# Reading a minibinder interface on a CPCC domain

An isoleucine stands out at this site, a hydrophobic side chain in a stretch rich in aspartate and glutamate. It belongs to the target, a cysteine-rich CPCC domain-containing protein from Planococcus.

Target sequence: MMREICPCCAYPTLEKRSYDEICILCDWEDGSYNELDPEKIDGGPNGDYSLAEARRNFEAHLTMYRKKTKDITPAVIEKKRMLMEAYESLNINNEETETIKWDKIVKLEQSLNLQG

Starting minibinder, 76 residues: MSEAERRLIERARAMAEEAIRRYPDNNRVVRYARSVLRAVEGGSVKEHQLENMARYVSRASGIPEEELVRRLLEGQ

Predicted starting complex, target first:
Amino acid sequence: MMREICPCCAYPTLEKRSYDEICILCDWEDGSYNELDPEKIDGGPNGDYSLAEARRNFEAHLTMYRKKTKDITPAVIEKKRMLMEAYESLNINNEETETIKWDKIVKLEQSLNLQG
Amino acid sequence: MSEAERRLIERARAMAEEAIRRYPDNNRVVRYARSVLRAVEGGSVKEHQLENMARYVSRASGIPEEELVRRLLEGQ
Repeated sequence: MMREICPCCAYPTLEKRSYDEICILCDWEDGSYNELDPEKIDGGPNGDYSLAEARRNFEAHLTMYRKKTKDITPAVIEKKRMLMEAYESLNINNEETETIKWDKIVKLEQSLNLQG
Repeated sequence: MSEAERRLIERARAMAEEAIRRYPDNNRVVRYARSVLRAVEGGSVKEHQLENMARYVSRASGIPEEELVRRLLEGQ
């Protein structure tokens, strides 16, 4: 499975960097934003969020958005945490093969895609 | 602006408006469709954005991407 790391949440949620994909975990749209200037608000698809603020918001409550702008349900939070744990298992040398780990990841991603 | 670019812009607008109408409760679809509409208004929409939107709609609906593109070409 070829995946690339989202610059906001640091999980391998993207199929291709800088291709205007939206991260399934943090909602950051990965276009042409200059990551070397993470405090800049550039008026792109991420609105008035800088990358630095988006990172802090994801760390605090699992989305790039300010809490008042998006209120994530407990069911969605649980699914995101399960998916985060599944991604993290890729860094652990255990009995599961890489194929088994990615099958679990893909199924969790599909569950989030249906919930929106 | 070329004829191909005009067609891309018209298709992008149609796809994005339809995506919002059909899947208003799917945040990723709505968010991406709005990004496409901003690009349409700015005259800067790209083919890969339409491909991405079709993929997000496909994932939300279970409808194959090819089918979604075909429906838009036929005006539905």

All structures and binding outcomes here come from computation, with none measured in the laboratory.

The isoleucine is target Ile22. In the starting model, the binder's helix 2 lies against it and reaches target Glu29, while helix 3 meets target Tyr19 and Asp20. Target residues are always marked as such, and all others are the binder's. Each mutant is made from, and compared with, the best design so far, called the incumbent.

## Helix 2 and the acidic strands

What happens when Arg31 to Lys is made in helix 2?

Prediction: The mutant is predicted to bind better. Arg31 lay against target Ile22, formed a salt bridge with target Glu29, and hydrogen-bonded to target Asn46, Tyr65 and the backbone of Asp27 and Pro45. Lysine replaces this network with a salt bridge to target Asp27. The binder shifts, and Asn27 gains a backbone-to-backbone hydrogen bond with target Asn113, so the benefit may lie in how the whole helix is seated. This mutant becomes the incumbent.

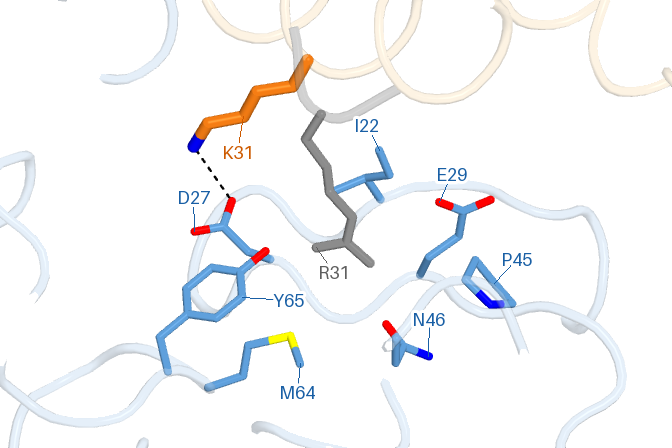
Arg31 to Lys near target Ile22, Asp27 and Glu29, with the old side chain gray, the new one orange and target residues blue. Throughout, dashed lines are the polar contacts of just the one model drawn; a bond that most other predictions lack is treated as absent in the text.

How does Ser35 to Ala, a turn further along, fare?

Prediction: It brings a large predicted loss. The serine hydroxyl hydrogen-bonds to target Glu29, whereas alanine only grazes target Ile22 and Glu29. As this is the sole edit, the likely lesson is that the carboxylate needs a hydrogen-bond donor here.

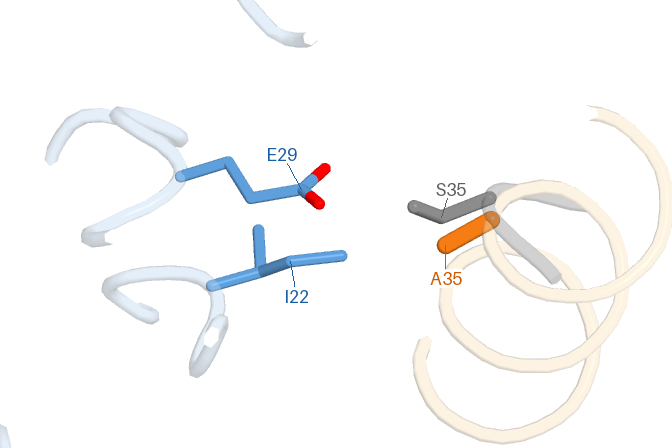
Ser35 to Ala, with target Ile22 and Glu29.

What comes of pairing Tyr32 to Met in helix 2 with Glu51 to Asp in helix 3?

Prediction: Modelled binding is about the same, and the incumbent stays. Methionine keeps the tyrosine's contact with target Ile22 but loses its packing and backbone hydrogen bond at target Asp20. Glu51 only brushed target Tyr19, and aspartate has no lasting partner. The binder shifts, and new bonds from Asn26 and Asn27 may offset the losses.

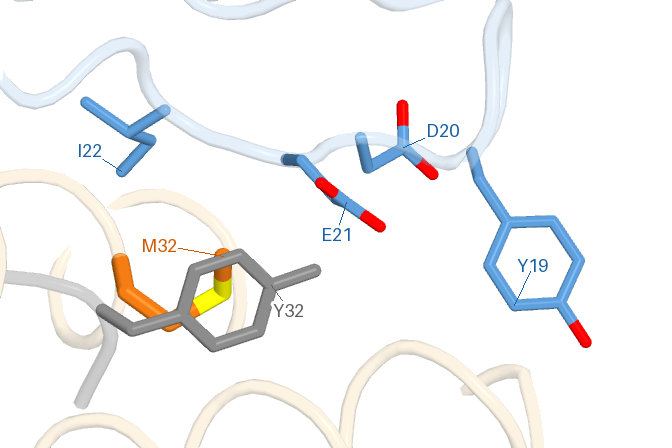
Tyr32 to Met, beside target Asp20, Glu21 and Ile22.

What if Arg28 to Glu accompanies Ser35 to Gly, both in helix 2?

Prediction: The modelled interaction gets much weaker. Position 28 still touches target Asn113 but loses its salt bridge to target Glu21, and glycine cannot replace the serine's bond to target Glu29. The earlier alanine result makes position 35 a suspect, though adding negative charge near an acidic surface could also contribute.

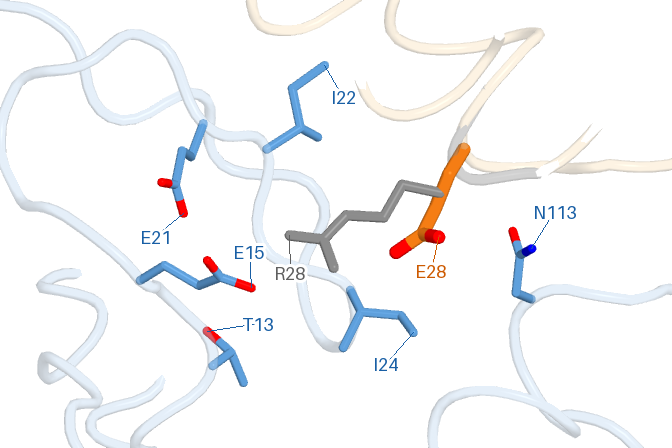
Arg28 to Glu, among target Glu15, Glu21, Ile22 and Asn113.

How does the design respond to Arg28 to Ala with Arg55 to Met in helix 3?

Prediction: There is little change in silico, and neither edit is kept. Both arginines give up salt bridges to target Glu21, and Arg55 also loses one to target Glu15. Methionine rests against target Glu15 instead, while alanine skims target Asn113. These particular salt bridges appear dispensable, at least in this combination.

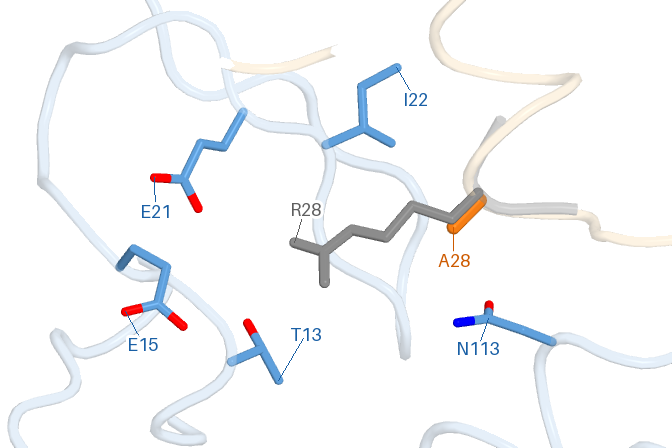
Arg28 to Ala, with target Glu21, Ile22 and Asn113.

Where do Tyr32 to Lys and Glu51 to Trp lead?

Prediction: The pair is expected to hurt. Lysine retains the contact with target Ile22 and the bond to the backbone of target Asp20, and adds a salt bridge to target Glu29. Tryptophan finds no steady partner. The binder moves and Asn27 loses its hold on target Asn113, which may outweigh the new charge pair.

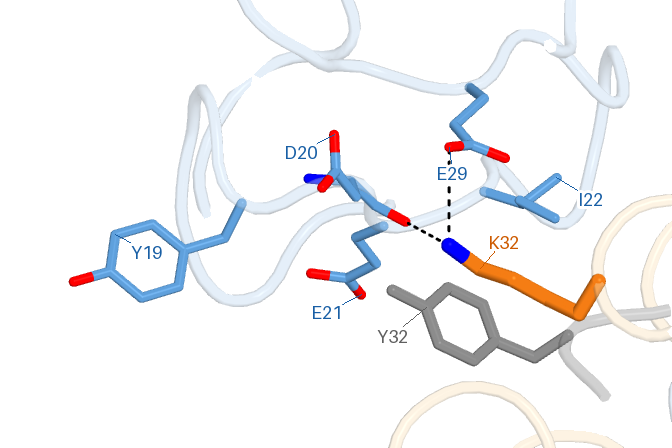
Tyr32 to Lys, near target Asp20, Ile22 and Glu29.

## Helix 3 around target Tyr19 and Asp20

What is the effect of His48 to Phe together with Glu51 to Asp?

Prediction: This mutant underperforms badly in silico. Phenylalanine lies against target Tyr19 and Asp20 as histidine did, but cannot hydrogen-bond to the aspartate, and the binder shifts. Asp51 appeared in a neutral mutant earlier, which points toward position 48 without isolating it.

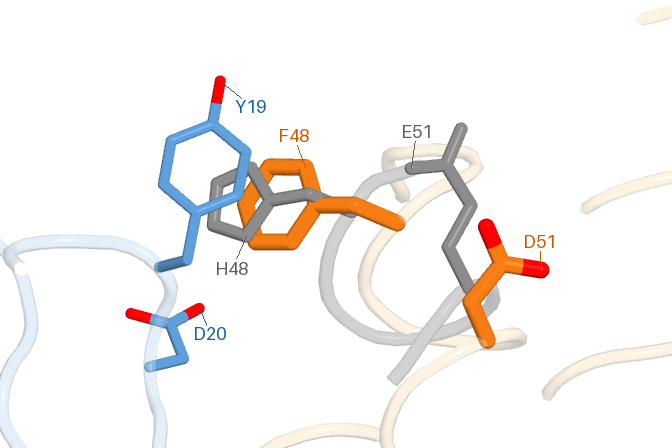
His48 to Phe and Glu51 to Asp, with target Tyr19 and Asp20.

What does Gln49 to Asn, a shorter amide, do?

Prediction: It is predicted to bind worse. Glutamine rests against target Asp20, while asparagine hydrogen-bonds to it. The binder also shifts, and Asn27 parts from target Asn113 and Gln115. The shorter side chain may make its bond at the expense of the fit elsewhere.

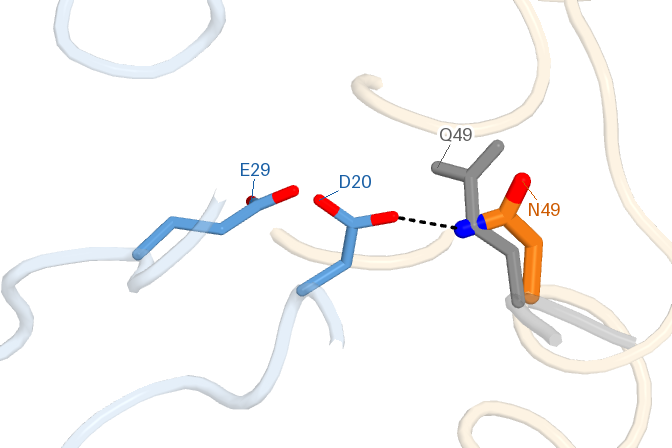
Gln49 to Asn, beside target Asp20 and Glu29.

And Gln49 to His, combined with Asp25 to Ser in the loop before helix 2?

Prediction: The predicted loss is large. Histidine both touches and hydrogen-bonds to target Asp20, and position 25 has only glancing contacts before and after. These local changes do not explain the result, although the backbone bond between Asn27 and target Asn113 disappears again.

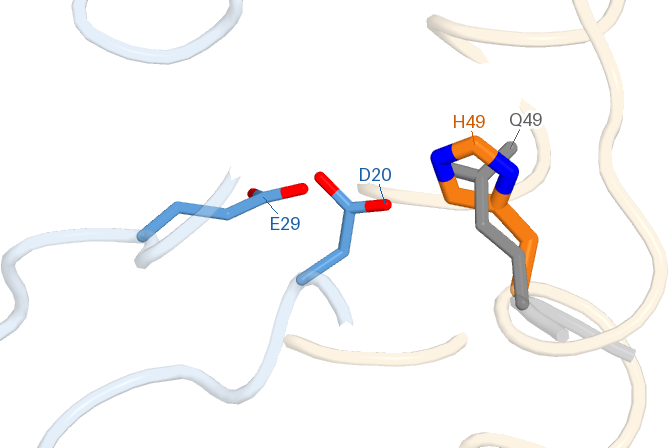
Gln49 to His, beside target Asp20 and Glu29.

How do Glu51 to Gln and Arg55 to Leu perform together?

Prediction: They are expected to hurt considerably. Neither new side chain keeps steady contact with the target. The salt bridges from Arg55 to target Glu15 and Glu21 vanish, as does that from Arg59 to target Glu15. Since Met55 was tolerated in an earlier pair, lost charge alone is an incomplete explanation. Losing all contact from this position may matter more.

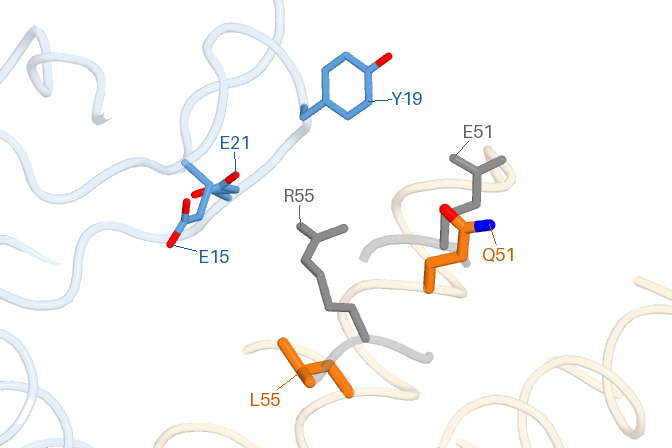
Arg55 to Leu and Glu51 to Gln, with target Glu15, Tyr19 and Glu21.

## The target's C-terminal end and the interface rim

What follows from Asn27 to Phe, at the start of helix 2?

Prediction: Modelled binding becomes far weaker. Asparagine nestled against target Asn113 and Gln115 and bonded backbone to backbone with the former. Phenylalanine merely brushes target Gly116, and salt bridges from Arg55 and Arg59 are lost too. The ring is probably too bulky to let the backbones meet.

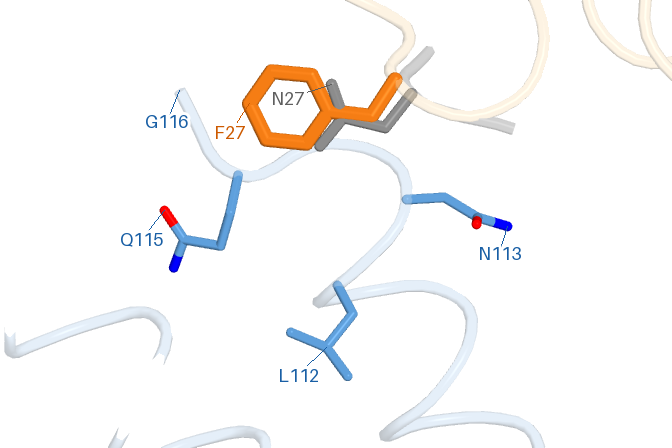
Asn27 to Phe, near target Asn113, Gln115 and Gly116.

What about two aromatic edits in helix 3, Glu51 to Trp and Asn52 to Tyr?

Prediction: The mutant underperforms in silico. Tyrosine preserves the asparagine's hydrogen bond to the backbone of target Tyr19 and spreads over target Tyr19, Asp20 and Glu21, while tryptophan has no stable contact. The binder shifts and Asn27 releases target Asn113, suggesting that the extra local packing has a cost elsewhere.

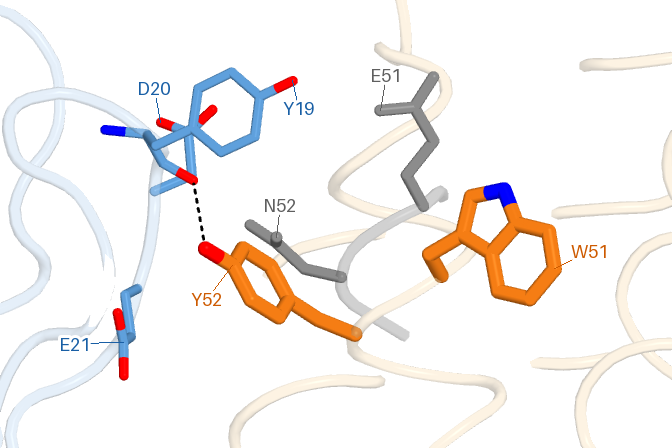
Asn52 to Tyr and Glu51 to Trp, with target Tyr19, Asp20 and Glu21.

What do Asn27 to Val and Gly42 to Arg, at opposite ends of helix 2, produce?

Prediction: They give a predicted gain and are carried forward. Valine keeps the backbone bond to target Asn113 and the packing against target Asn113 and Gln115. Arginine reaches target Gly44 and Pro45, where glycine had no steady contact. Meanwhile, Tyr32 moves its hydrogen bond from the backbone of target Asp20 to that of target Ile22, and His48 loses its bond to target Asp20. Either edit, or both, could account for the gain.

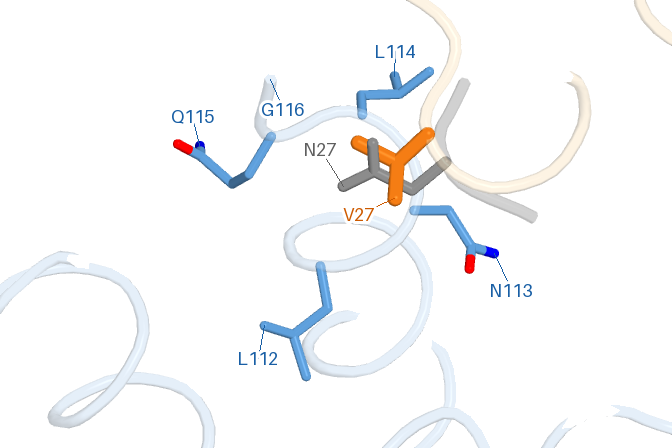
Asn27 to Val, with target Asn113, Leu114 and Gln115.

How do the neighboring edits Val27 to Ala and Arg28 to Val fare?

Prediction: The mutant outperforms the incumbent in silico and replaces it. Alanine retains the backbone bond to target Asn113 and still touches target Gln115. Position 28 gives up contacts with target Ile22 and Ile24, but now makes its own backbone-to-backbone bond with target Asn113. Lys31 also settles against target Ile22. Smaller side chains plausibly let the main chains pair more closely, though the two edits cannot be separated.

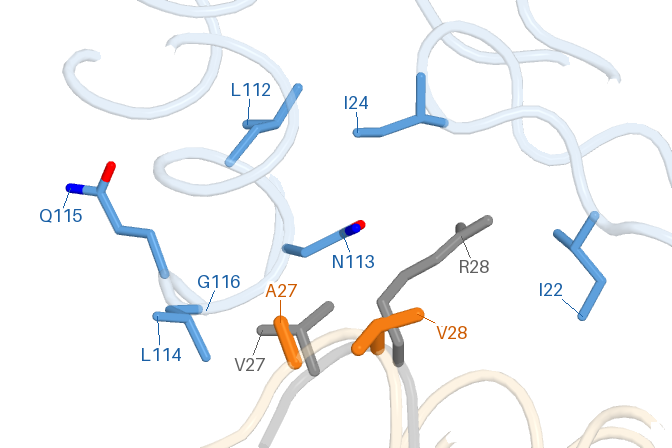
Val27 to Ala and Arg28 to Val, with target Ile22, Ile24, Asn113 and Gln115.

## The center of the site, at target Ile22 and Glu29

What happens with Tyr32 to Ile?

Prediction: It is predicted to bind far worse. Tyrosine covered target Glu21 and Ile22 and hydrogen-bonded to the latter's backbone. The mutant cannot be placed reliably on the target, so its contacts are unknown. Methionine was tolerated in an earlier pair, so reach and shape may matter more than the hydroxyl, with short, branched isoleucine fitting poorly.

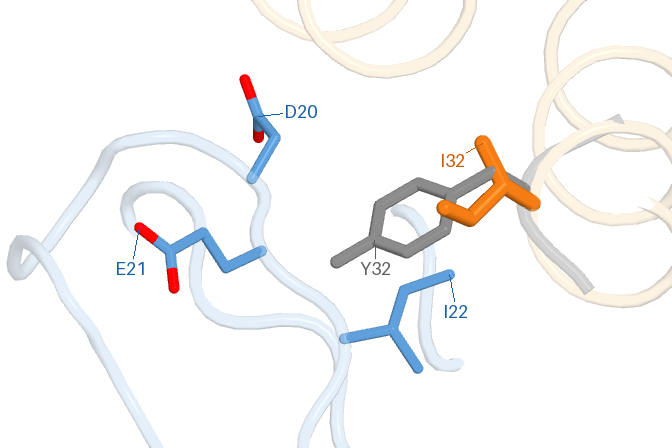
Tyr32 to Ile, laid onto the earlier design's pose, with target Asp20, Glu21 and Ile22.

How does Lys31 to Trp turn out?

Prediction: A large loss is predicted. Lysine lay along target Ile22 and paired its charge with target Asp27. No trustworthy arrangement emerges for the mutant, but a rigid, uncharged ring cannot supply that salt bridge and may crowd the site.

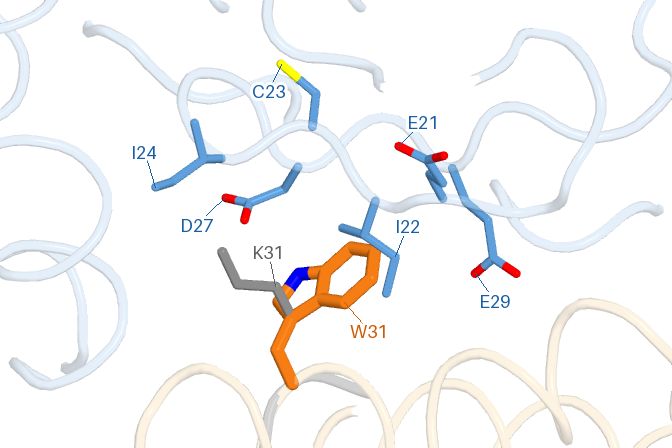
Lys31 to Trp, overlaid on the earlier design's pose, with target Ile22, Asp27 and Glu29.

What does Gln49 to Arg bring?

Prediction: The modelled interaction weakens sharply. In the incumbent, glutamine touches target Asp20 and hydrogen-bonds to target Glu29. Arginine forms salt bridges with both, while Lys31 loses contact with target Ile22. The contacts look largely favorable and do not account for so large a drop.

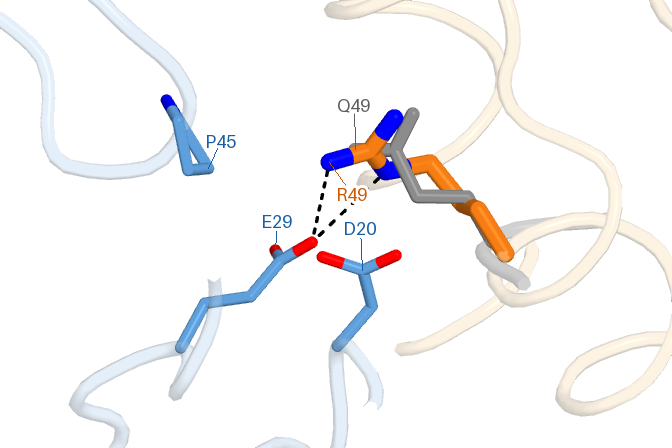
Gln49 to Arg, with target Asp20, Glu29 and Pro45.

## The whole interface

The best design is the incumbent formed by Val27 to Ala and Arg28 to Val. Relative to the start, it carries Asn27 to Ala, Arg28 to Val, Arg31 to Lys and Gly42 to Arg. It is predicted to bind far better than the starting design, and its interface is modelled with confidence.

Final sequence: MSEAERRLIERARAMAEEAIRRYPDNAVVVKYARSVLRAVERGSVKEHQLENMARYVSRASGIPEEELVRRLLEGQ

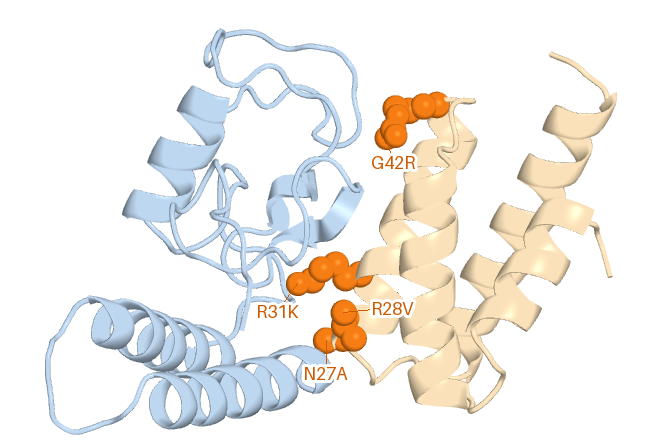
The final complex, with the target pale blue, the binder pale orange and side chains that differ from the start as orange spheres.

Along helix 2, the predictions favor compact residues at positions 27 and 28, whose backbones bond to target Asn113. They favor lysine at 31, spanning target Ile22 and Asp27, a long uncharged side chain such as tyrosine at 32 over target Ile22, and serine at 35 as a donor to target Glu29. Arg42 extends the interface to target Pro45, though its own contribution was never isolated.

Along helix 3, they favor keeping the polar His48, Gln49 and Asn52 against target Tyr19 and Asp20. Every mutant that replaces Gln49 is predicted to bind worse, while position 51 offers little contact with any side chain tried.

The predictions disfavor large rings at 27 and 31, isoleucine at 32 and removal of the hydroxyl at 35. They also caution against adding positive charge simply because the site is acidic: mutants with new salt bridges from positions 32 and 49 both underperform in silico.